# Reviewing a minibinder against a CARD domain-containing protein

The target is a CARD domain-containing protein from Cyprinoidei, possibly a single domain of it.

Target sequence: MSSFEAQFVDRNFAALVQKVTSVMAIADELKNKDMMHNEKYSEIRVEKTSQDKMRRLFEALHAGGDAVKYAFYYALRNHEPYLFRDLGGGEAMDYMDGNQNNQLR

Starting binder: SEEEEEEEELLEELRRELRALEREHDAILEELFRLAAEVQKNGGSEEERRRIEELMPIASDIAYGGFDEKIAEYKAAA

The predicted pose of the binder on its target:
């Protein structure tokens, strides 16, 4: 069974394209985890709009498979916490510390 | 008020439990992400790919079985 996190990423494609603005922050996190090839990172960087950046990022997620989608899920929570929750992301952060952005995940 | 103090104590207990689960989850995610990086870099060995498949449901179970269960217990008590 594909994980909830990977399924979350796939089912929210359209919303993520339209609403994610911190695309490069997320891409930076994935690159820092060695989960993104330099060529794809460059393709994302040169796009003019956040929508097209996010479309290029999805190509990397699909190529990387469920584990990379898993990493994207937590990167999204780090950089777009309100959008993450609006789309049905896990609520545990709401209880632990709403002011803390934890980059260790 | 007494009700506010009691709810604060329940929330503090929830936070302790969620942080304990988070530490366990983080350890699993650290290994998962290390393996995923190997797969991205060189395709990964069959053993590494199998290990990713073993770890992902464990991580999800903590996130959605463990975290959700503790949150539900808090909501029922509050």
């Amino acid at each position: 069974m594909s994980s909830f996190e990977a399924q979350f990423v796939d089912r929210n494609f359209a919303a993520l394209v339209q609403k994610v603005t911190s695309v490069m922050a997320i891409a930076d996190e994935l690159k820092n985890k060695d989960m993104m090839h330099n060529e794809k990172y460059s393709e994302i960087r040169v796009e003019k709009t956040s929508q097209d950046k996010m479309r290029r990022l999805f190509e990397a997620l699909h190529a990387g498979g469920d584990a990379v989608k898993y990493a994207f899920y937590y990167a999204l929570r780090n950089h777009e916490p309100y959008l993450f929750r609006d789309l049905g992301g896990g609520e545990a952060m709401d209880y632990m510390d709403g002011n803390q952005n934890n980059q260790l995940r | 008020s007494e009700e506010e103090e009691e709810e604060e104590e329940l929330l503090e207990e929830l936070r302790r439990e969620l942080r304990a689960l988070e530490r366990e989850h983080d350890a699993i995610l650290e290994e998962l992400f290390r393996l995923a990086a190997e797969v991205q870099k060189n395709g990964g060995s069959e053993e590494e790919r199998r290990r990713i498949e073993e770890l992902m449901p464990i991580a999800s179970d903590i996130a959605y079985g463990g975290f959700d269960e503790k949150i539900a217990e808090y909501k029922a008590a509050a």

Every structure here is predicted, and every verdict on binding is computed from the modelled interface rather than measured.

## Q40→F

Q40, in the binder's first helix, touches target M35 and V68, with hydrogen bonds to the M35 backbone and, through its own backbone, to H37. With Q40→F, predicted binding is weaker than for the starting design. The ring lies along target D34 through H37, but that packing apparently fails to repay the lost hydrogen bonds and V68 contact.

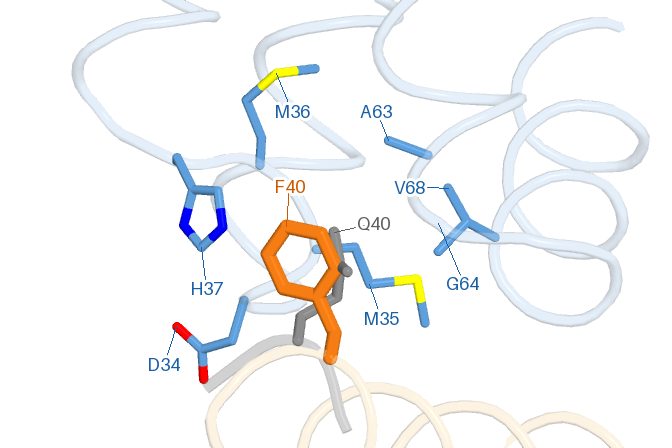
Q40→F, with the old side chain gray, the new one orange and target residues, including M35, H37 and V68, blue. Throughout, dashed lines are the polar contacts of just the one model drawn; the text counts only contacts that most of the models share.

## L29→F

L29→F enlarges a first-helix leucine resting against target Y70 and Y74. The mutant comes out far behind in the prediction and has no reliable placement. The space beside these tyrosines may be too tight for a rigid ring.

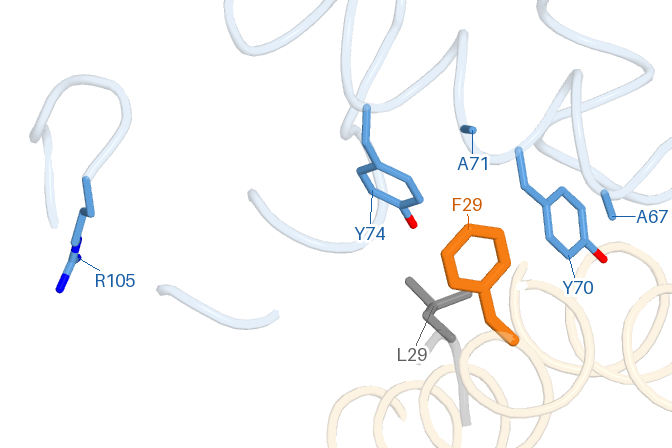
L29→F beside target Y70, A71 and Y74.

## F67→A

In the second helix, F67→A removes a ring that contacts target A92. The calculation disfavors it. Alanine only grazes target A92 and M96, and binder L14 and R15 release target Y95, suggesting that the ring helps seat this end of the binder.

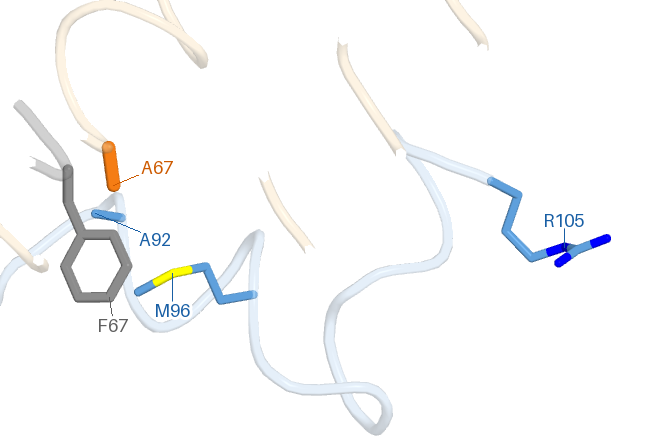
F67→A near target A92 and M96.

## L14→R, F33→Y and I71→L

Binder L14 touches target Y95; binder F33 sits among target K33, M35, Y70 and A71; and binder I71 meets target E91, A92 and Y95. Together, L14→R, F33→Y and I71→L make predicted binding much weaker. No dependable complex emerges. Burying a new charge or hydroxyl could be costly, but no replacement can be singled out.

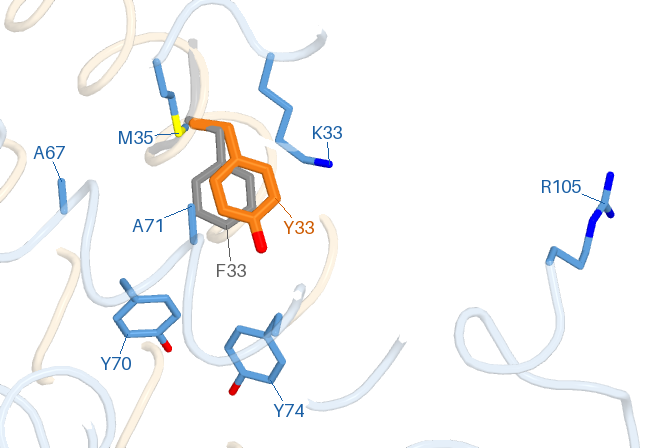
F33→Y among target K33, M35, Y70 and A71.

## I52→M

I52→M lengthens a second-helix side chain that just brushes target A67. The prediction is essentially level, so the starting design remains the incumbent. Methionine settles against A67, a gain perhaps offset by binder Q40 losing target H37 and V68.

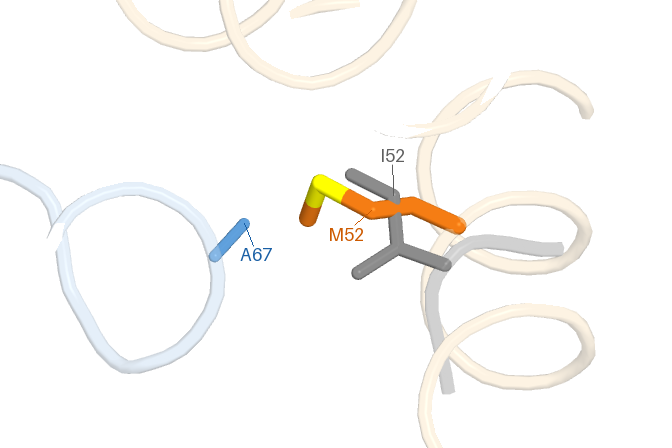
I52→M beside target A67.

## R19→F

R19→F replaces a first-helix arginine in marginal contact with target M96. The calculation has no real preference, and the replacement is not kept. The ring does lie against M96, so added contact alone seems insufficient.

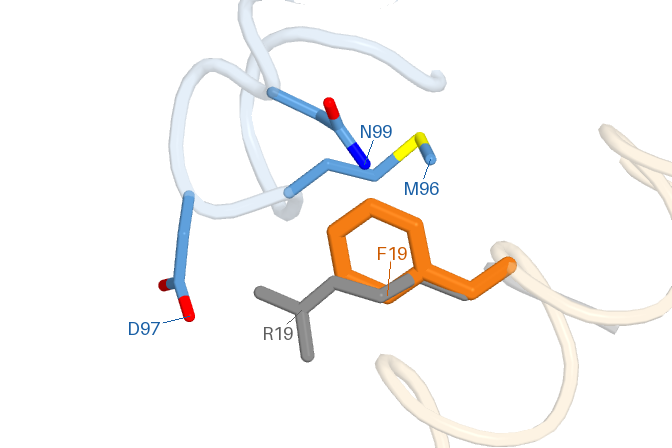
R19→F near target M96, D97 and N99.

## L14→I, F33→V and Y74→A

L14→I and Y74→A alter binder residues touching target Y95, while F33→V shrinks the side chain among target K33, M35, Y70 and A71. This mutant is heavily disfavored by the calculation, and its position is uncertain. Lost aromatic bulk is a plausible cause, though the individual effects are unresolved.

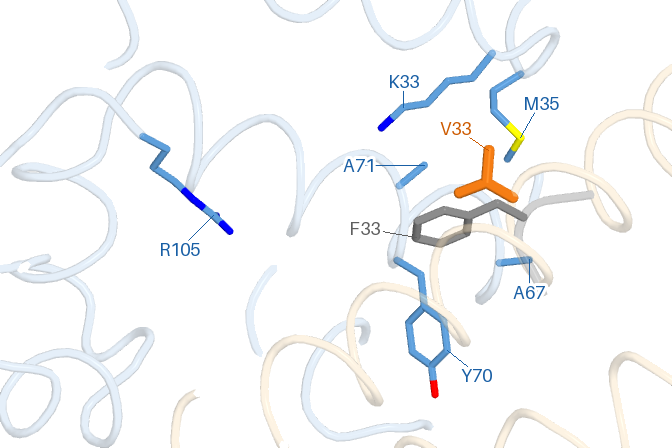
F33→V among target K33, M35, Y70 and A71.

## L18→F, L29→K and A37→G

Along the first helix, L18 contacts target M96, L29 target Y70 and Y74, and A37 target D34. Combining L18→F, L29→K and A37→G weakens predicted binding. The phenylalanine meets target L104 instead, lysine retains the tyrosines, and glycine only skims the D34 region. Binder L14 and R15 also lose target Y95, which may contribute to the decline.

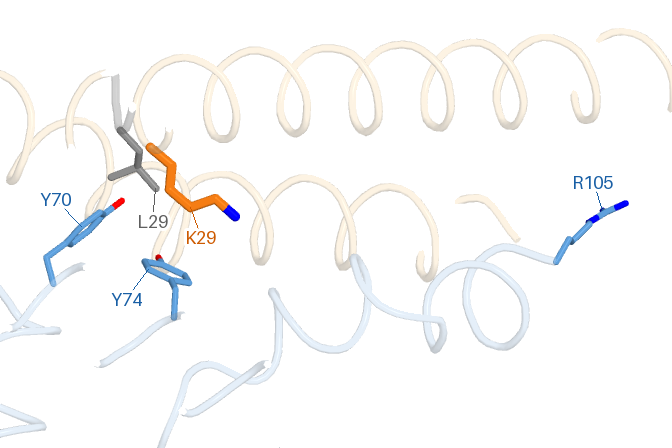
L29→K beside target Y70, Y74 and R105.

## D26→M

D26→M removes a first-helix carboxylate that forms a salt bridge with target R105. Predicted binding is far weaker, with no trustworthy docking arrangement. Methionine cannot pair with that charge, which may matter in the starting design's orientation.

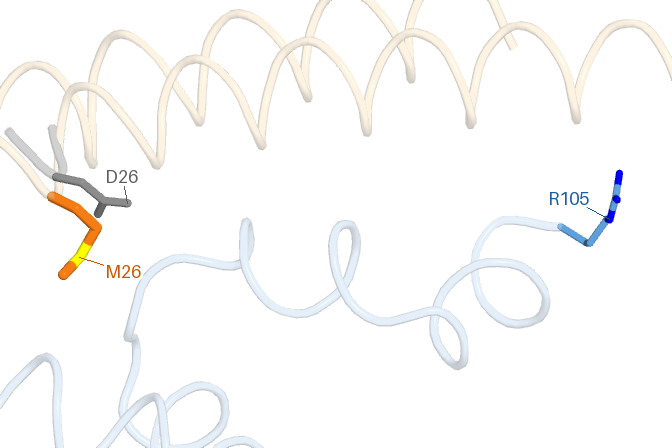
D26→M near target R105.

## I52→V

I52→V trims the binder residue that lightly touches target A67. It comes out ahead in the prediction and becomes the incumbent. Valine still only brushes A67. Elsewhere, binder H25 gains a hydrogen bond to target Y74, while binder L29 loses target Y70 and binder Q40 loosens from target M35 and H37. These contacts do not clearly explain the gain.

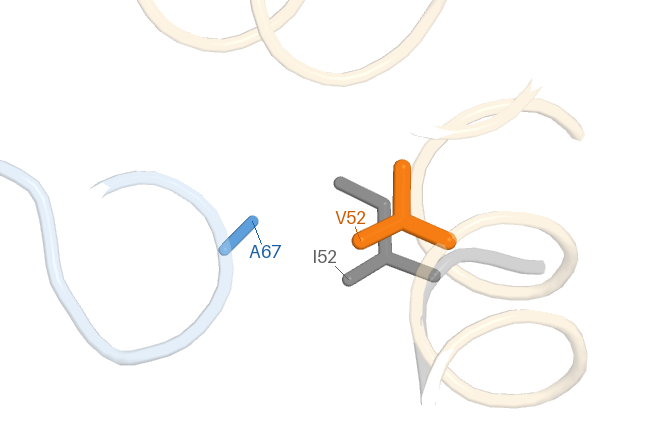
I52→V beside target A67.

## Y74→F

On the V52 incumbent, Y74→F strips the hydroxyl from a second-helix tyrosine lying against target Y95. The mutant is disfavored by the calculation. Its ring keeps Y95, but contact with target Y70 shifts from binder L32 and M56 toward L29, A59 and S60. The hydroxyl may influence how the helices sit.

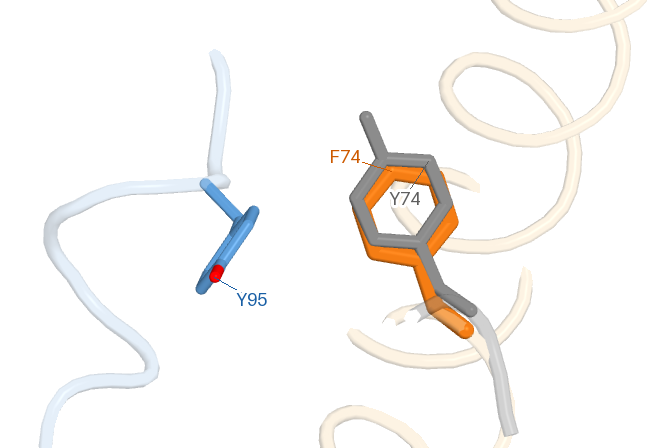
Binder Y74→F beside target Y95.

## L18→I, D26→K and Y64→Q

Binder L18 touches target M96, and binder D26 now lacks a steady partner. Second-helix Y64 contacts target F4 and E5 and hydrogen-bonds to target Y73. With L18→I, D26→K and Y64→Q, the design falls behind in the prediction.

Isoleucine keeps M96, and glutamine keeps F4 and hydrogen-bonds to E5. Losing the Y73 bond, or the hold of binder L14 and R15 on target Y95, might account for the result. The complex still forms in the model, so aspartate 26 is not always required.

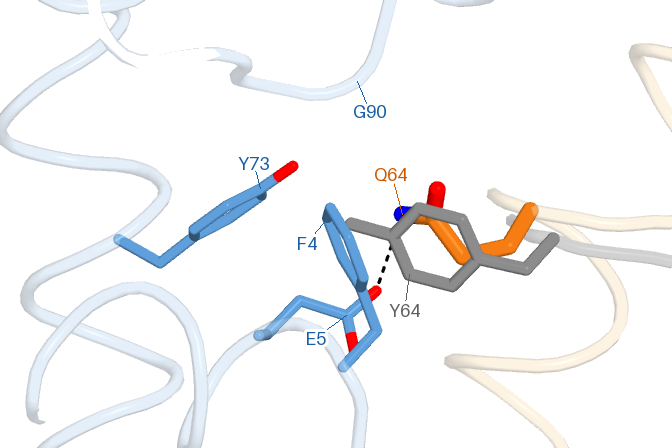
Y64→Q near target F4, E5 and Y73.

## Y64→L

Y64→L puts a purely nonpolar side chain where tyrosine meets target F4, E5 and Y73. Predicted binding weakens. Leucine retains only F4, and hydrogen bonds to target Y70 and Y74 disappear elsewhere. This position probably benefits from reach and a polar tip.

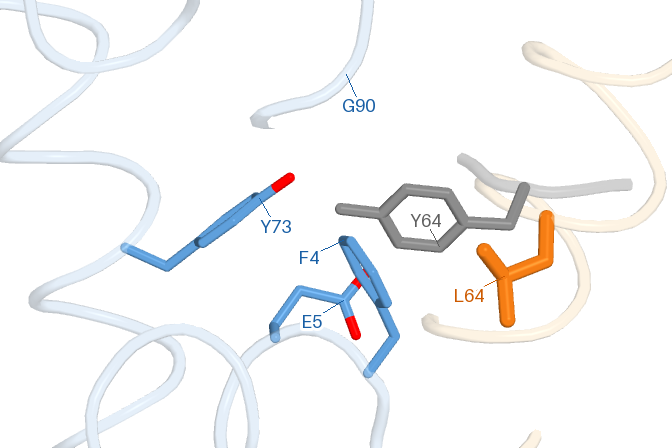
Y64→L near target F4, E5 and Y73.

## L18→I, A37→R and P57→Y

L18→I changes the binder's contact with target M96, A37→R its contact with target D34, and P57→Y a second-helix proline grazing target Y70. The prediction puts this mutant far behind, without a credible bound orientation. Although arginine could pair with D34, either enlarged side chain might crowd the interface.

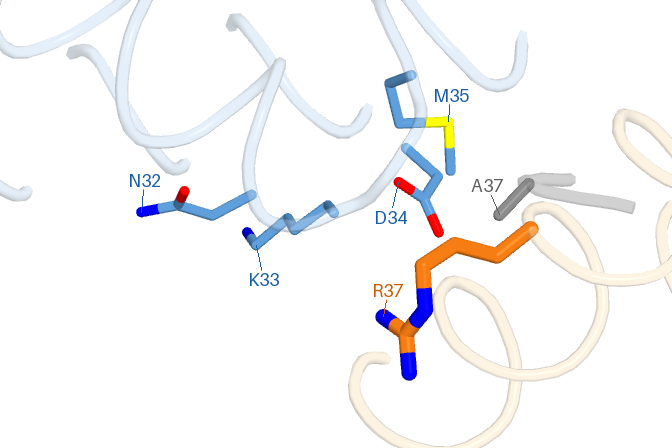
A37→R beside target K33, D34 and M35.

## L29→F, K41→D and A63→E

Binder L29 rests on target Y74, binder K41 forms a salt bridge with target D34, and binder A63 scarcely reaches target E5 and Y74. The calculation strongly disfavors L29→F, K41→D and A63→E together, yielding no reliable complex. The new acids could repel D34 and E5, but L29→F, already damaging alone, might suffice.

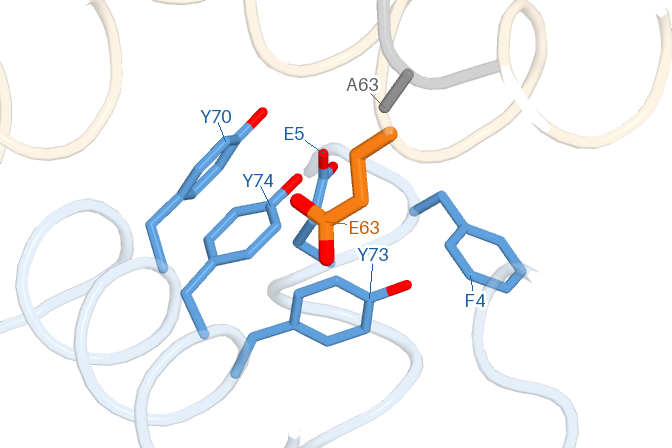
A63→E near target E5, Y70 and Y74, with the mutant laid onto the earlier design's pose.

## Y64→R

Y64→R introduces a positive charge where tyrosine contacts target F4, E5 and Y73. Predicted binding is stronger, and R64 joins V52 in the incumbent. Arginine stays against F4 and forms a salt bridge with E5. Its long stem and charged tip likely offer a combination that leucine and glutamine lack.

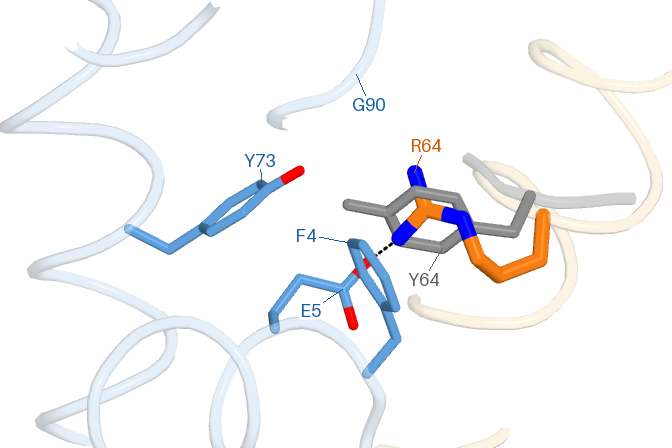
Y64→R near target F4, E5 and Y73.

## E22→H, Q40→F and A59→G

In this incumbent, binder E22 touches target M96, binder Q40 engages target M35, H37 and V68, and binder A59 meets target Y70. The mutant carrying E22→H, Q40→F and A59→G is favored by the calculation, and all three replacements carry forward.

Histidine keeps M96, while phenylalanine spans target D34 through H37 and this time reaches V68. Glycine largely withdraws from Y70, which binder M56 regains, and binder R64 loses its salt bridge. Since Q40→F alone is disfavored in the starting design, the surrounding changes may let the ring fit better, but the gain belongs to the set.

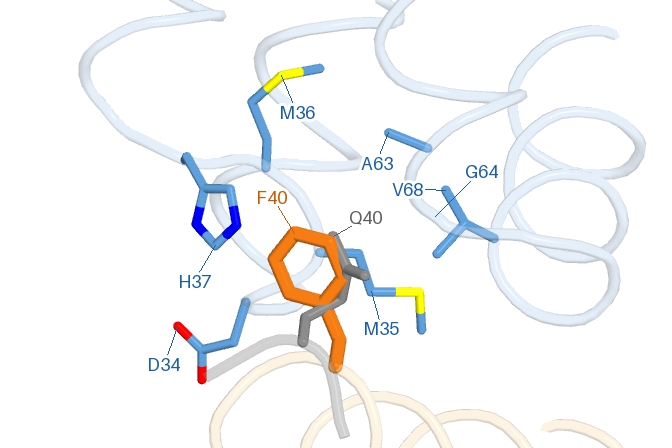
Q40→F among target D34, M35, M36, H37 and V68.

## M56→W

Second-helix M56 lies against target D66, A67 and Y70, with a backbone hydrogen bond to Y70. After M56→W, predicted binding is much weaker. Tryptophan still touches Y70 but loses that bond and exchanges D66 and A67 for target S2 and S3, probably because it cannot fit the methionine's space.

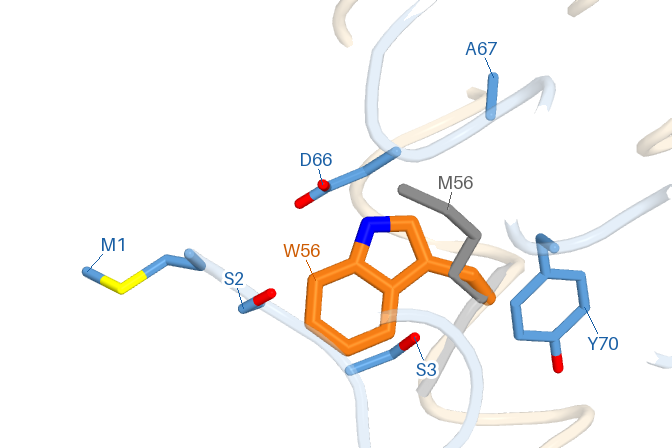
M56→W near target S2, S3, D66, A67 and Y70.

## The final design and what the target wants

The best design carries E22→H, Q40→F, I52→V, A59→G and Y64→R. It comes out far ahead of the start in the prediction, with a confidently modelled interface.

Final binder: SEEEEEEEELLEELRRELRALHREHDAILEELFRLAAEVFKNGGSEEERRRVEELMPIGSDIARGGFDEKIAEYKAAA

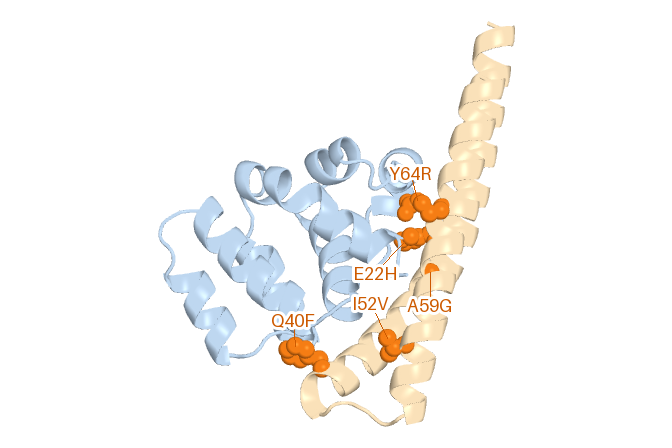
The final complex, with the target pale blue, the binder pale orange and side chains that differ from the start as orange spheres.

The predictions favor a closely fitted, mostly nonpolar center around target Y70 and Y74, supplied by binder L29, L32, F33 and M56, with hydrogen bonds from H25 and S60. Moderate, nonaromatic side chains suit positions 29 and 56. F33 appears worth keeping, although it is only ever replaced alongside other residues.

Near target D34 through H37, the favored design has a small residue at 37, a positive charge at 41 and phenylalanine at 40, the last supported only together with H22 and G59. Valine is preferred at 52. Position 64 favors arginine, which in the final model touches target F4 and hydrogen-bonds to the backbone of target G89.

Target A92, Y95 and M96 call for broad hydrophobic cover, including binder L14, L18, F67, I71 and Y74, bordered by a salt bridge from binder K75 to target E91.

The predictions argue against phenylalanine at binder position 29, tryptophan at 56, leucine at 64, alanine at 67, loss of the hydroxyl at 74 and, at least in the starting design, methionine at 26. Extra packing at 19 or 52 brings no computed benefit by itself.